# A nanobody against a bacterial biotin carboxyl carrier protein

A glutamate on an exposed β-strand marked the centre of this site, with an arginine and small hydrophobic residues nearby. The target was the biotin carboxyl carrier protein subunit of a bacterial acetyl-CoA carboxylase.

Target sequence: MATVEAHITGTIWTIEVQVGDTVEEGDTVAILESMKMEMPVEAEEAGTVVEILCETGQPVTEGQPLVRLA

Starting nanobody: EVQLVESGGGLVQPGGSLRLSCAASGFDFVVFYMSWVRQAPGKGLEWVATIRDDGSEKYYVDSVKGRFTISRDNAKKSLYLQMNSLRAEDTAVYYCARILVFLGNVGTVENVDHRGQGTLVTVSS

Predicted complex (target, then binder):
């Protein structure tokens, strides 16, 4: 089981996955906006999205869980 | 293919107990939140209880708190509902349900992705 976390403080721009999706290592699960740049958040391992812990427009801090994989 | 098979329903007197079981197959049971939902005669589907994928959190509709206990055995890919102190209003077809959780929506029927055929529970004098 893995949690995909924000890698930088910012705002959720888009969520690229839905619950039930299978992802591979390196797949983008969300895009953050930080300092006017779009910053992809990538899965570090393969898995199935079991829950989404954020929403578009939400401010997040570095390390905050965004998606839980299993 | 996703399969959920409920069992354990039956006729019981008010105040009685039943234990429902659900056998899951065709998917990775251990990575999903699971729910029990029910449908009383002539009514819509009602959420009853939800359990987190690892069993660490359990959620109940207010009308069943203290009477029903949801549990899971991930090694056996099984979901359970222990129903105690049954009342006439608990009469319903009970469904084992796989749910898709978004922003903590664990107490609704709207995120049910798959459910079984149901098992009938009748509570009657």
């Amino acid at each position: 089981m893995a949690t995909v976390e924000a890698h930088i403080t910012g705002t959720i721009w888009t969520i690229e996955v839905q619950v039930g999706d299978t992802v591979e290592e390196g797949d983008t699960v969300a895009i953050l906006e930080s300092m006017k740049m779009e910053m992809p958040v990538e899965a570090e391992e393969a898995g199935t999205v079991v829950e989404i812990l954020c929403e578009t427009g939400q401010p997040v801090t570095e390390g905050q869980p965004l998606v839980r994989l299993a | 293919e996703v399969q959920l098979v409920e069992s354990g329903g039956g006729l019981v007197q008010p105040g009685g107990s039943l234990r429902l079981s659900c056998a899951a197959s065709g998917f990775d049971f251990v990575v999903f939140y699971m729910s029990w939902v029910r449908q009383a005669p002539g009514k819509g589907l009602e959420w009853v209880a939800t359990i987190r994928d690892d069993g660490s959190e359990k959620y109940y509709v207010d009308s069943v708190k203290g009477r029903f206990t949801i549990s899971r055995d991930n090694a056996k890919k099984s979901l359970y509902l222990q129903m105690n102190s049954l009342r006439a209003e608990d009469t319903a077809v009970y469904y084992c349900a796989r749910i898709l959780v978004f922003l903590g929506n664990v107490g609704t029927v709207e995120n049910v992705d798959h459910r079984g055929q149901g098992t009938l529970v009748t509570v009657s004098s």

All structures and effects were computed, and none was measured experimentally. Each design was made from, and compared with, the best one so far, called the template. Numbering is sequential along each chain rather than by an antibody scheme, and residues are the nanobody's unless marked as the target's.

## CDR2 and the CDR3 strand

With Asp53→Ile and Phe102→Ser, predicted binding was weaker, and the starting nanobody remained the template. Asp53 in CDR2 had formed a salt bridge with target Arg68, while Phe102 in CDR3 had rested against target Ile52. Losing either the charge or the hydrophobic ring could have been responsible, but the design could not be placed reliably on the target.

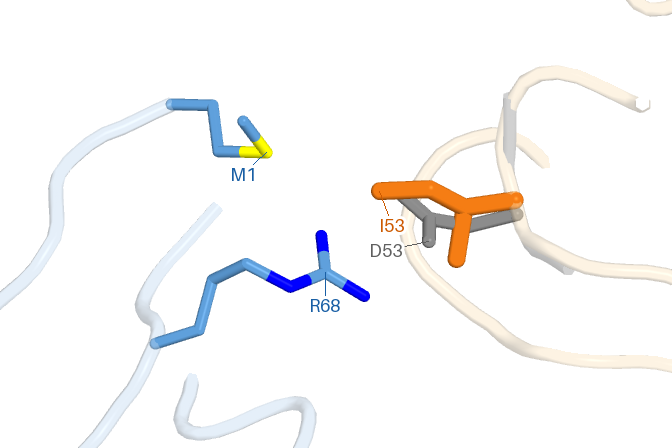
Asp53→Ile overlaid on the template's pose near target Met1 and Arg68, with the old side chain gray, the new one orange and the target's residues blue. Throughout, dashed lines are the polar contacts of just the one model drawn; the text follows the consensus of the predictions, so the two can differ.

Leu100→Tyr and Phe102→Val improved the modelled interface, and this design became the template. Leu100 had touched only target Val19, whereas the broader tyrosine also reached target Gly20 and Val50. Position 102 shifted from target Ile52 to target Val19. Backbone hydrogen bonds appeared from Val31 to target Arg68 and from Val101 to target Val50, which Phe32 now also met. Tyr33 lost its hold on target Glu51, and Arg52 drew away from the like charge of target Arg68. These scattered changes suggested that the nanobody had settled differently.

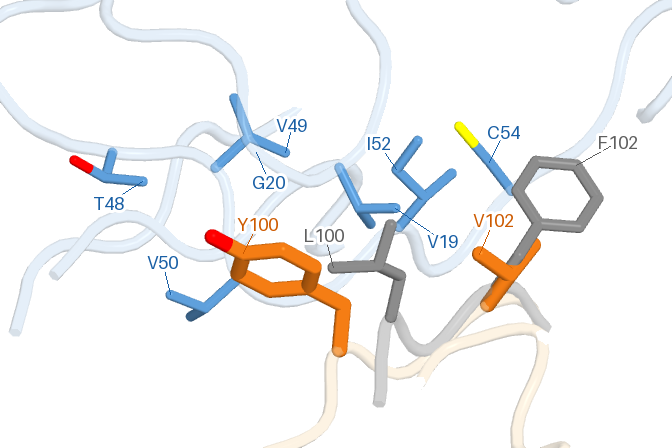
Leu100→Tyr and Phe102→Val with target Val19, Gly20, Val50 and Ile52.

## CDR1 and the charged patch

Val30→Asp and Tyr33→Met were predicted to improve binding, and both were carried forward. Position 30 made no lasting target contact before or after. Tyr33 had grazed target Glu51 and Arg68, and methionine grazed only the glutamate, so direct contacts explained little. The benefit may have been indirect: Arg52 gained a salt bridge with target Glu51, despite nearing target Arg68 again, and Val102 reached target Ile52.

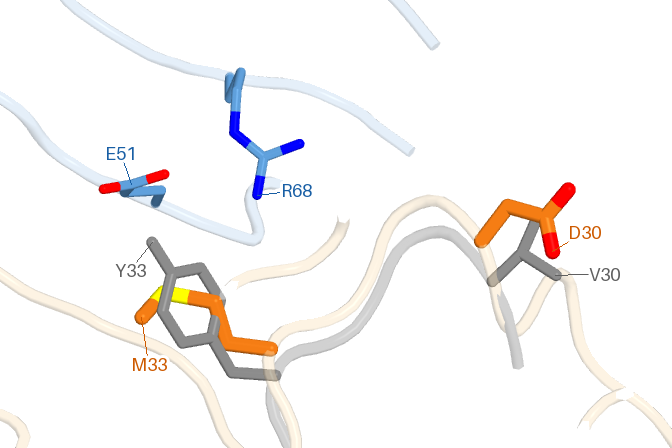
Tyr33→Met and Val30→Asp with target Glu51 and Arg68.

## Around the target's valine patch

After Arg52→His and Tyr100→Arg, the modelled interface deteriorated sharply. No dependable pose emerged. Histidine, shorter and mostly neutral, was unlikely to keep the salt bridge to target Glu51, and arginine brought a charge to where tyrosine had covered the nonpolar target residues Val19, Gly20 and Val50.

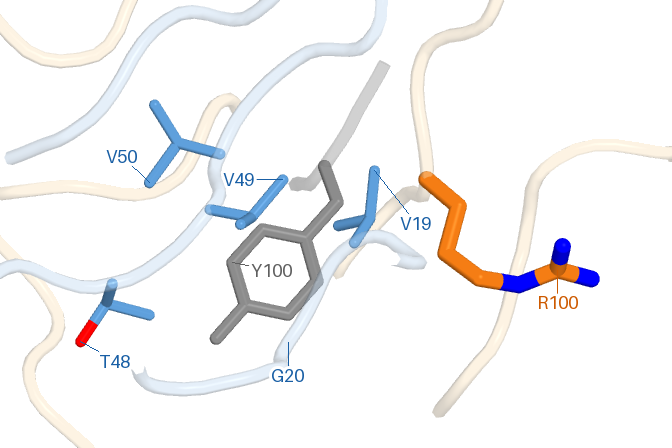
Tyr100→Arg with target Val19, Gly20 and Val50.

The design carrying Phe32→Pro, Tyr100→Pro and Leu103→Met was expected to be a much weaker binder. Phe32 had lain against target Val50 and Ala70, Tyr100 on the valine patch, and Leu103 along target Leu53, Cys54 and Glu55. The new contacts were uncertain, but the prolines removed aromatic surface and may have distorted both loops.

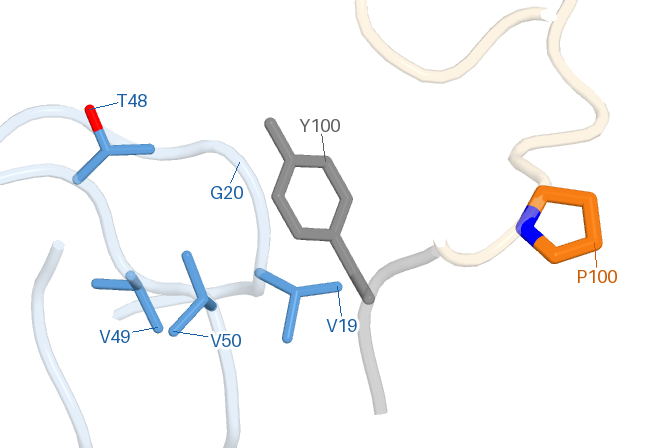
Tyr100→Pro overlaid on the template's pose near target Val19, Gly20 and Val50.

Val31→Ile, Arg52→Lys and Tyr100→Phe made predicted binding far weaker. Val31 had fitted against target Met1 and Ala70, where a larger side chain might have been crowded. Lysine kept the charge facing target Glu51 but changed its geometry, and phenylalanine lacked only the hydroxyl. Without a trustworthy pose, so large an effect from conservative replacements went unexplained.

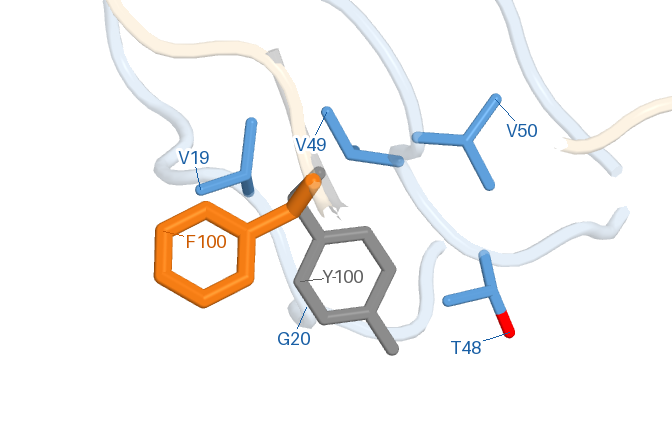
Tyr100→Phe overlaid on the template's pose beside target Val19, Gly20 and Val50.

Together, Asp53→Leu, Tyr100→Asn and Val101→Ile were predicted to impair binding severely. The design found no clear placement. Leucine could not form the salt bridge to target Arg68, and small, polar asparagine probably covered the valine patch poorly. Val101 had bonded to the backbone of target Val50 and Ile52, a pairing that extra bulk might have disturbed.

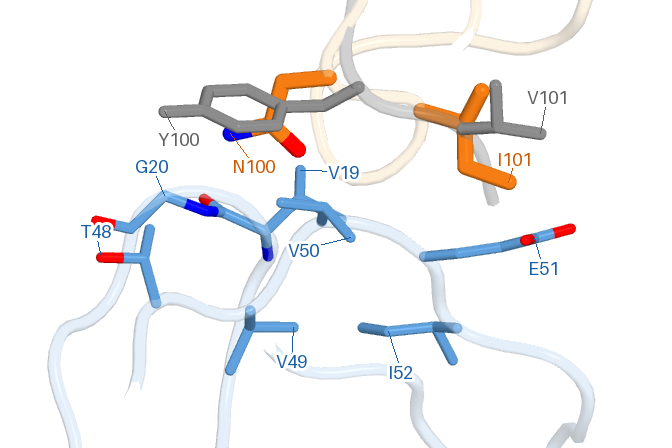
Val101→Ile and Tyr100→Asn overlaid on the template's pose near target Val19, Val50, Glu51 and Ile52.

Combining Arg52→Lys with Tyr100→Arg gave much weaker predicted binding. The contacts at stake were again with target Glu51 and the valine patch, and new ones could not be assigned. Keeping a positive charge at 52 was therefore not enough alongside Arg100, although either replacement could have done the damage.

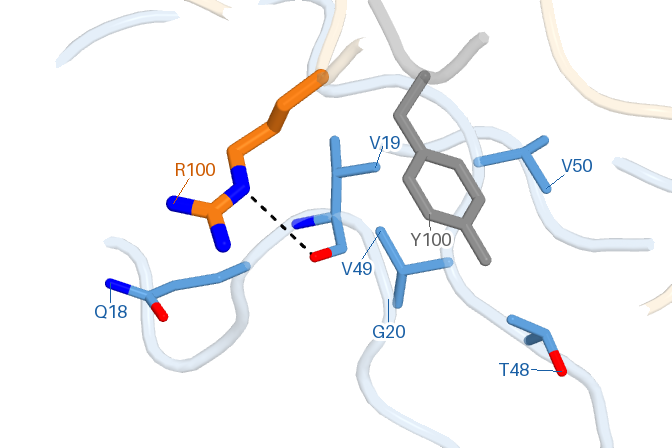
Tyr100→Arg with target Gln18, Val19, Gly20 and Val50.

## The paired strand and its flanks

With Val31→Gln and Val101→Arg, the modelled interface deteriorated greatly. These compact valines had sat close to the target, Val31 with its backbone bonded to target Arg68 and Val101 with its side chain against target Glu51. Arginine might have paired with that glutamate, but no reliable pose resulted, perhaps because long polar side chains did not fit.

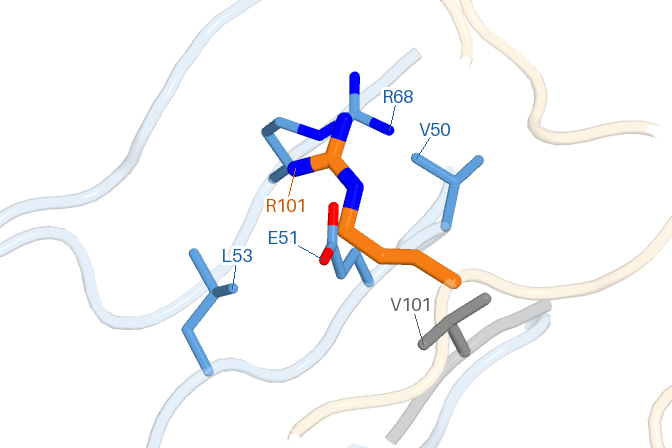
Val101→Arg overlaid on the template's pose near target Val50, Glu51, Leu53 and Arg68.

Asp53→Tyr, Tyr100→Leu and Val102→Tyr produced a design expected to be a far weaker binder. It gave up the charge facing target Arg68, shrank the side chain on the valine patch, and put a large ring where Val102 had met target Val19 and Ile52. Its placement was too uncertain to show which change mattered.

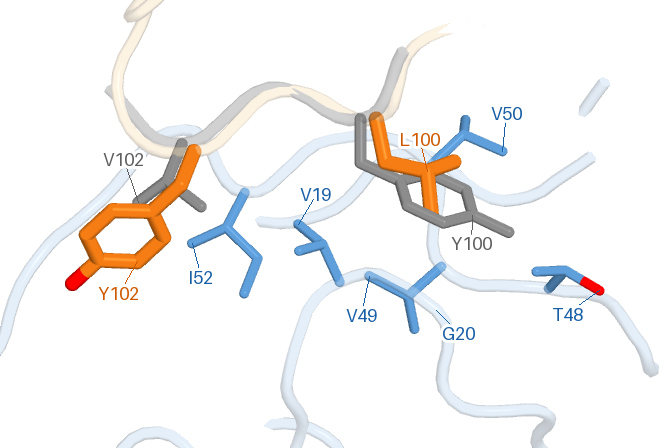
Tyr100→Leu and Val102→Tyr with target Val19, Val50 and Ile52.

Met33→Trp with Arg52→Tyr was predicted to impair binding heavily. Met33 had only brushed target Glu51, while Arg52 had formed a salt bridge with it. The bulky aromatics removed that charge pairing and may have crowded the glutamate, though no firm pose confirmed this.

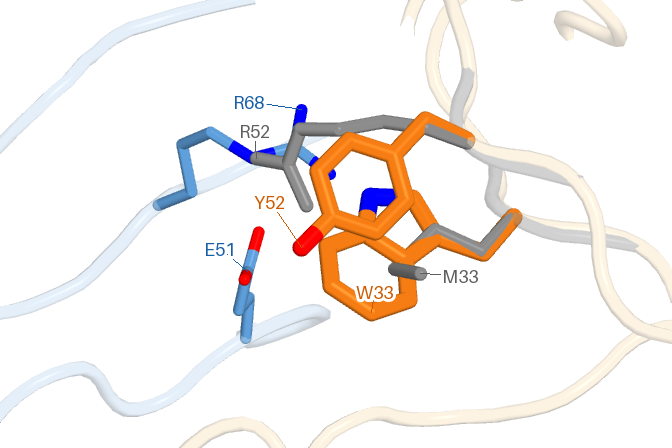
Arg52→Tyr and Met33→Trp overlaid on the template's pose near target Glu51 and Arg68.

For Phe32→Ile, Val101→Asn and Val102→Ile, predicted binding was much weaker. The ring against target Val50 and Ala70 was gone, and the side chain facing target Val19 and Ile52 had grown. Asparagine also favors strand geometry less than valine does, which may have loosened the backbone pairing at 101. The new contacts remained unresolved.

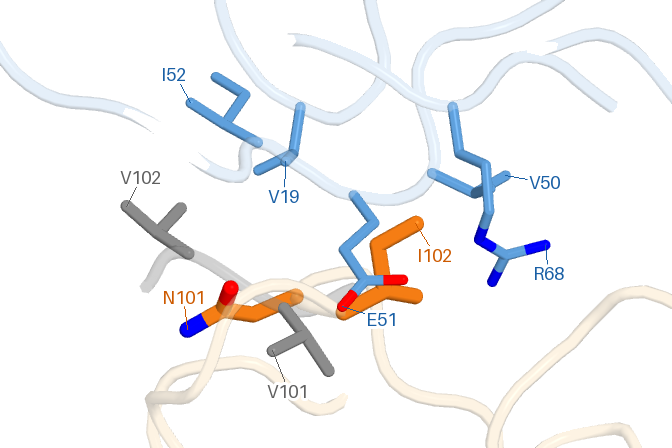
Val101→Asn and Val102→Ile overlaid on the template's pose near target Val19, Val50, Glu51 and Ile52.

With Met33→Tyr, Asp53→Tyr and Tyr100→Leu, the modelled interface improved, giving a new template. Tyr53 traded the salt bridge for contact with target Met1 and Arg68, whose long side chains can suit an aromatic face. Leu100 held target Val19 and Val50 but not Gly20, and Tyr33 lightly touched target Glu51 and Arg68. Arg52 lost both its salt bridge and its like-charge neighbor, and Val102 left target Ile52. Tyr53 and Leu100 had fared badly alongside Met33 and Tyr102, so their value apparently depended on context.

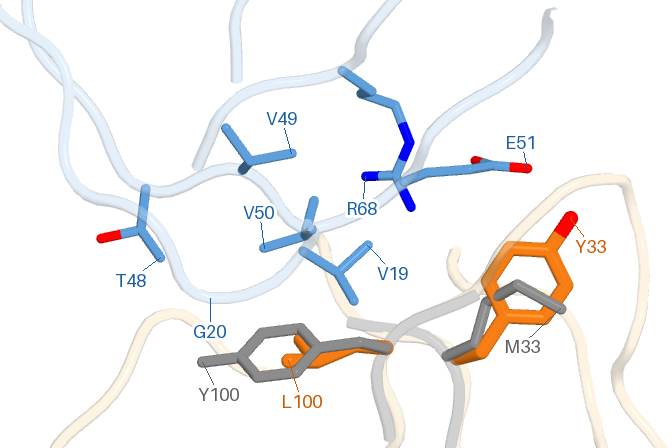
Tyr100→Leu and Met33→Tyr with target Val19, Val50, Glu51 and Arg68.

## CDR3 and CDR1 side chains

Val101→Leu, Val102→Trp and Leu103→Ile left predicted binding far weaker. Val101 and Leu103 had supplied the backbone bonds to the target strand, with Val102 between them touching target Val19. All three positions stayed hydrophobic, so altered branching or bulk was the likelier cause, although the design could not be positioned with confidence.

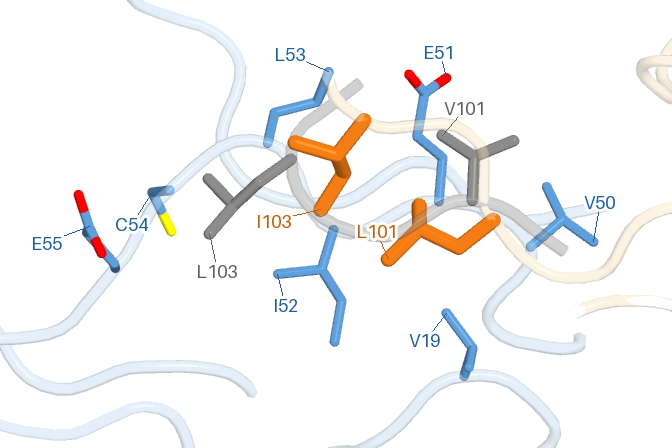
Val101→Leu and Leu103→Ile overlaid on the template's pose along target Val50 to Glu55.

The design with Val31→Ala and Val102→Tyr was expected to be a stronger binder and became the template. Alanine gave up target Met1 but kept target Ala70 and the backbone bond to target Arg68. Tyr102 lay against target Ile52 instead of Val19. Tyr33 also settled against target Glu51, and Leu103 regained target Leu53. The smaller residue at 31 may have allowed a closer fit, but neither replacement was tested alone.

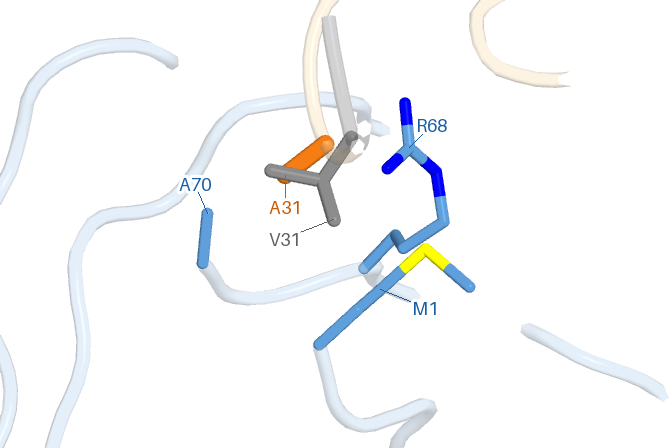
Val31→Ala with target Met1, Arg68 and Ala70.

Leu100→Trp and Leu103→Trp caused the modelled interface to deteriorate steeply. Leu100 had covered target Val19 and Val50, and Leu103 had stretched along target Leu53 to Glu55. The pose became doubtful, possibly because the indole rings were too large to let the backbones pair.

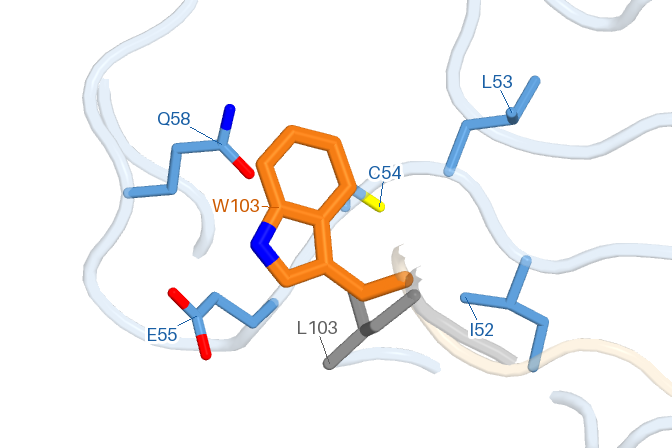
Leu103→Trp with target Ile52 to Glu55 and Gln58.

Tyr33→Asp and Leu100→Ala were predicted to impair binding greatly, and the template was kept. Tyr33 had hydrogen-bonded to target Glu51, which aspartate would probably repel, and alanine was likely too short to cover target Val19 and Val50. No reliable pose was available to check either explanation.

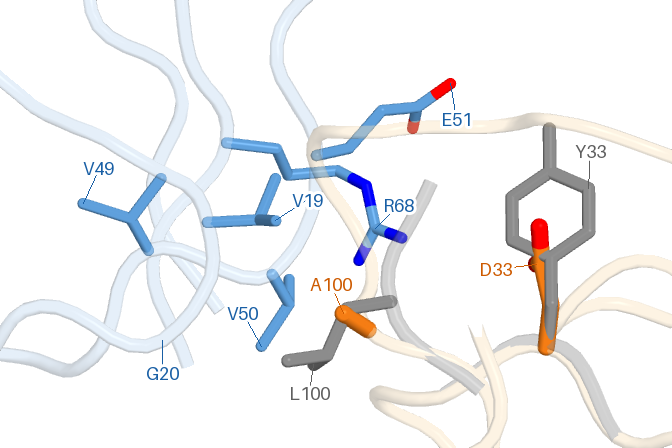
Leu100→Ala and Tyr33→Asp overlaid on the template's pose near target Val19, Val50, Glu51 and Arg68.

## The whole interface

The best design overall was the one that introduced Ala31 and Tyr102 together. Its predicted binding was far stronger than that of the start, from which it differed by Val30→Asp, Val31→Ala, Asp53→Tyr and Phe102→Tyr.

Final nanobody: EVQLVESGGGLVQPGGSLRLSCAASGFDFDAFYMSWVRQAPGKGLEWVATIRYDGSEKYYVDSVKGRFTISRDNAKKSLYLQMNSLRAEDTAVYYCARILVYLGNVGTVENVDHRGQGTLVTVSS

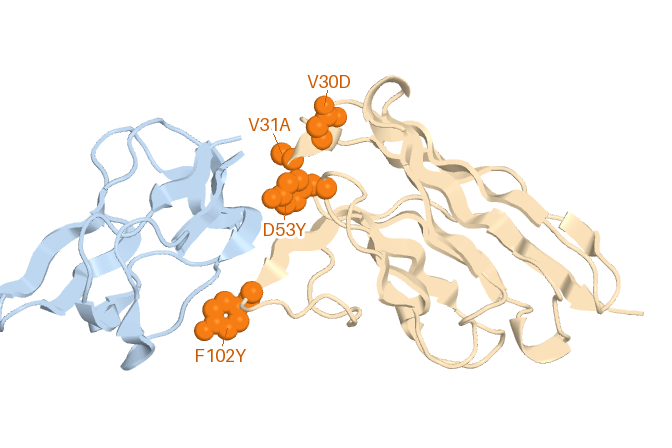
The final complex, with the target pale blue, the nanobody pale orange and the side chains that differ from the start as orange spheres.

The predictions favored a CDR3 that paired with the target strand, with the Val101 backbone bonded to target Val50 and Ile52 and the Leu103 backbone to target Ile52. They favored leucine or tyrosine at 100 on the valine patch and, in the best design, Tyr102 against target Ile52. Around this core, a small Ala31 and an aromatic Phe32 met target Ala70, Tyr33 hydrogen-bonded to target Glu51, and Tyr53 covered target Met1 and Arg68. That modelled interface needed no salt bridge.

The predictions disfavored every design that replaced Phe32, Val101 or Leu103, or even Arg52, which ended without a steady contact. The same held for aspartate or tryptophan at 33, and for arginine, asparagine, proline, alanine, phenylalanine or tryptophan at 100. These preferences all came from combined replacements, and context mattered: Tyr53, Leu100 and Tyr102 fared very poorly with Val31 and Met33, yet belonged to the best design with Ala31 and Tyr33.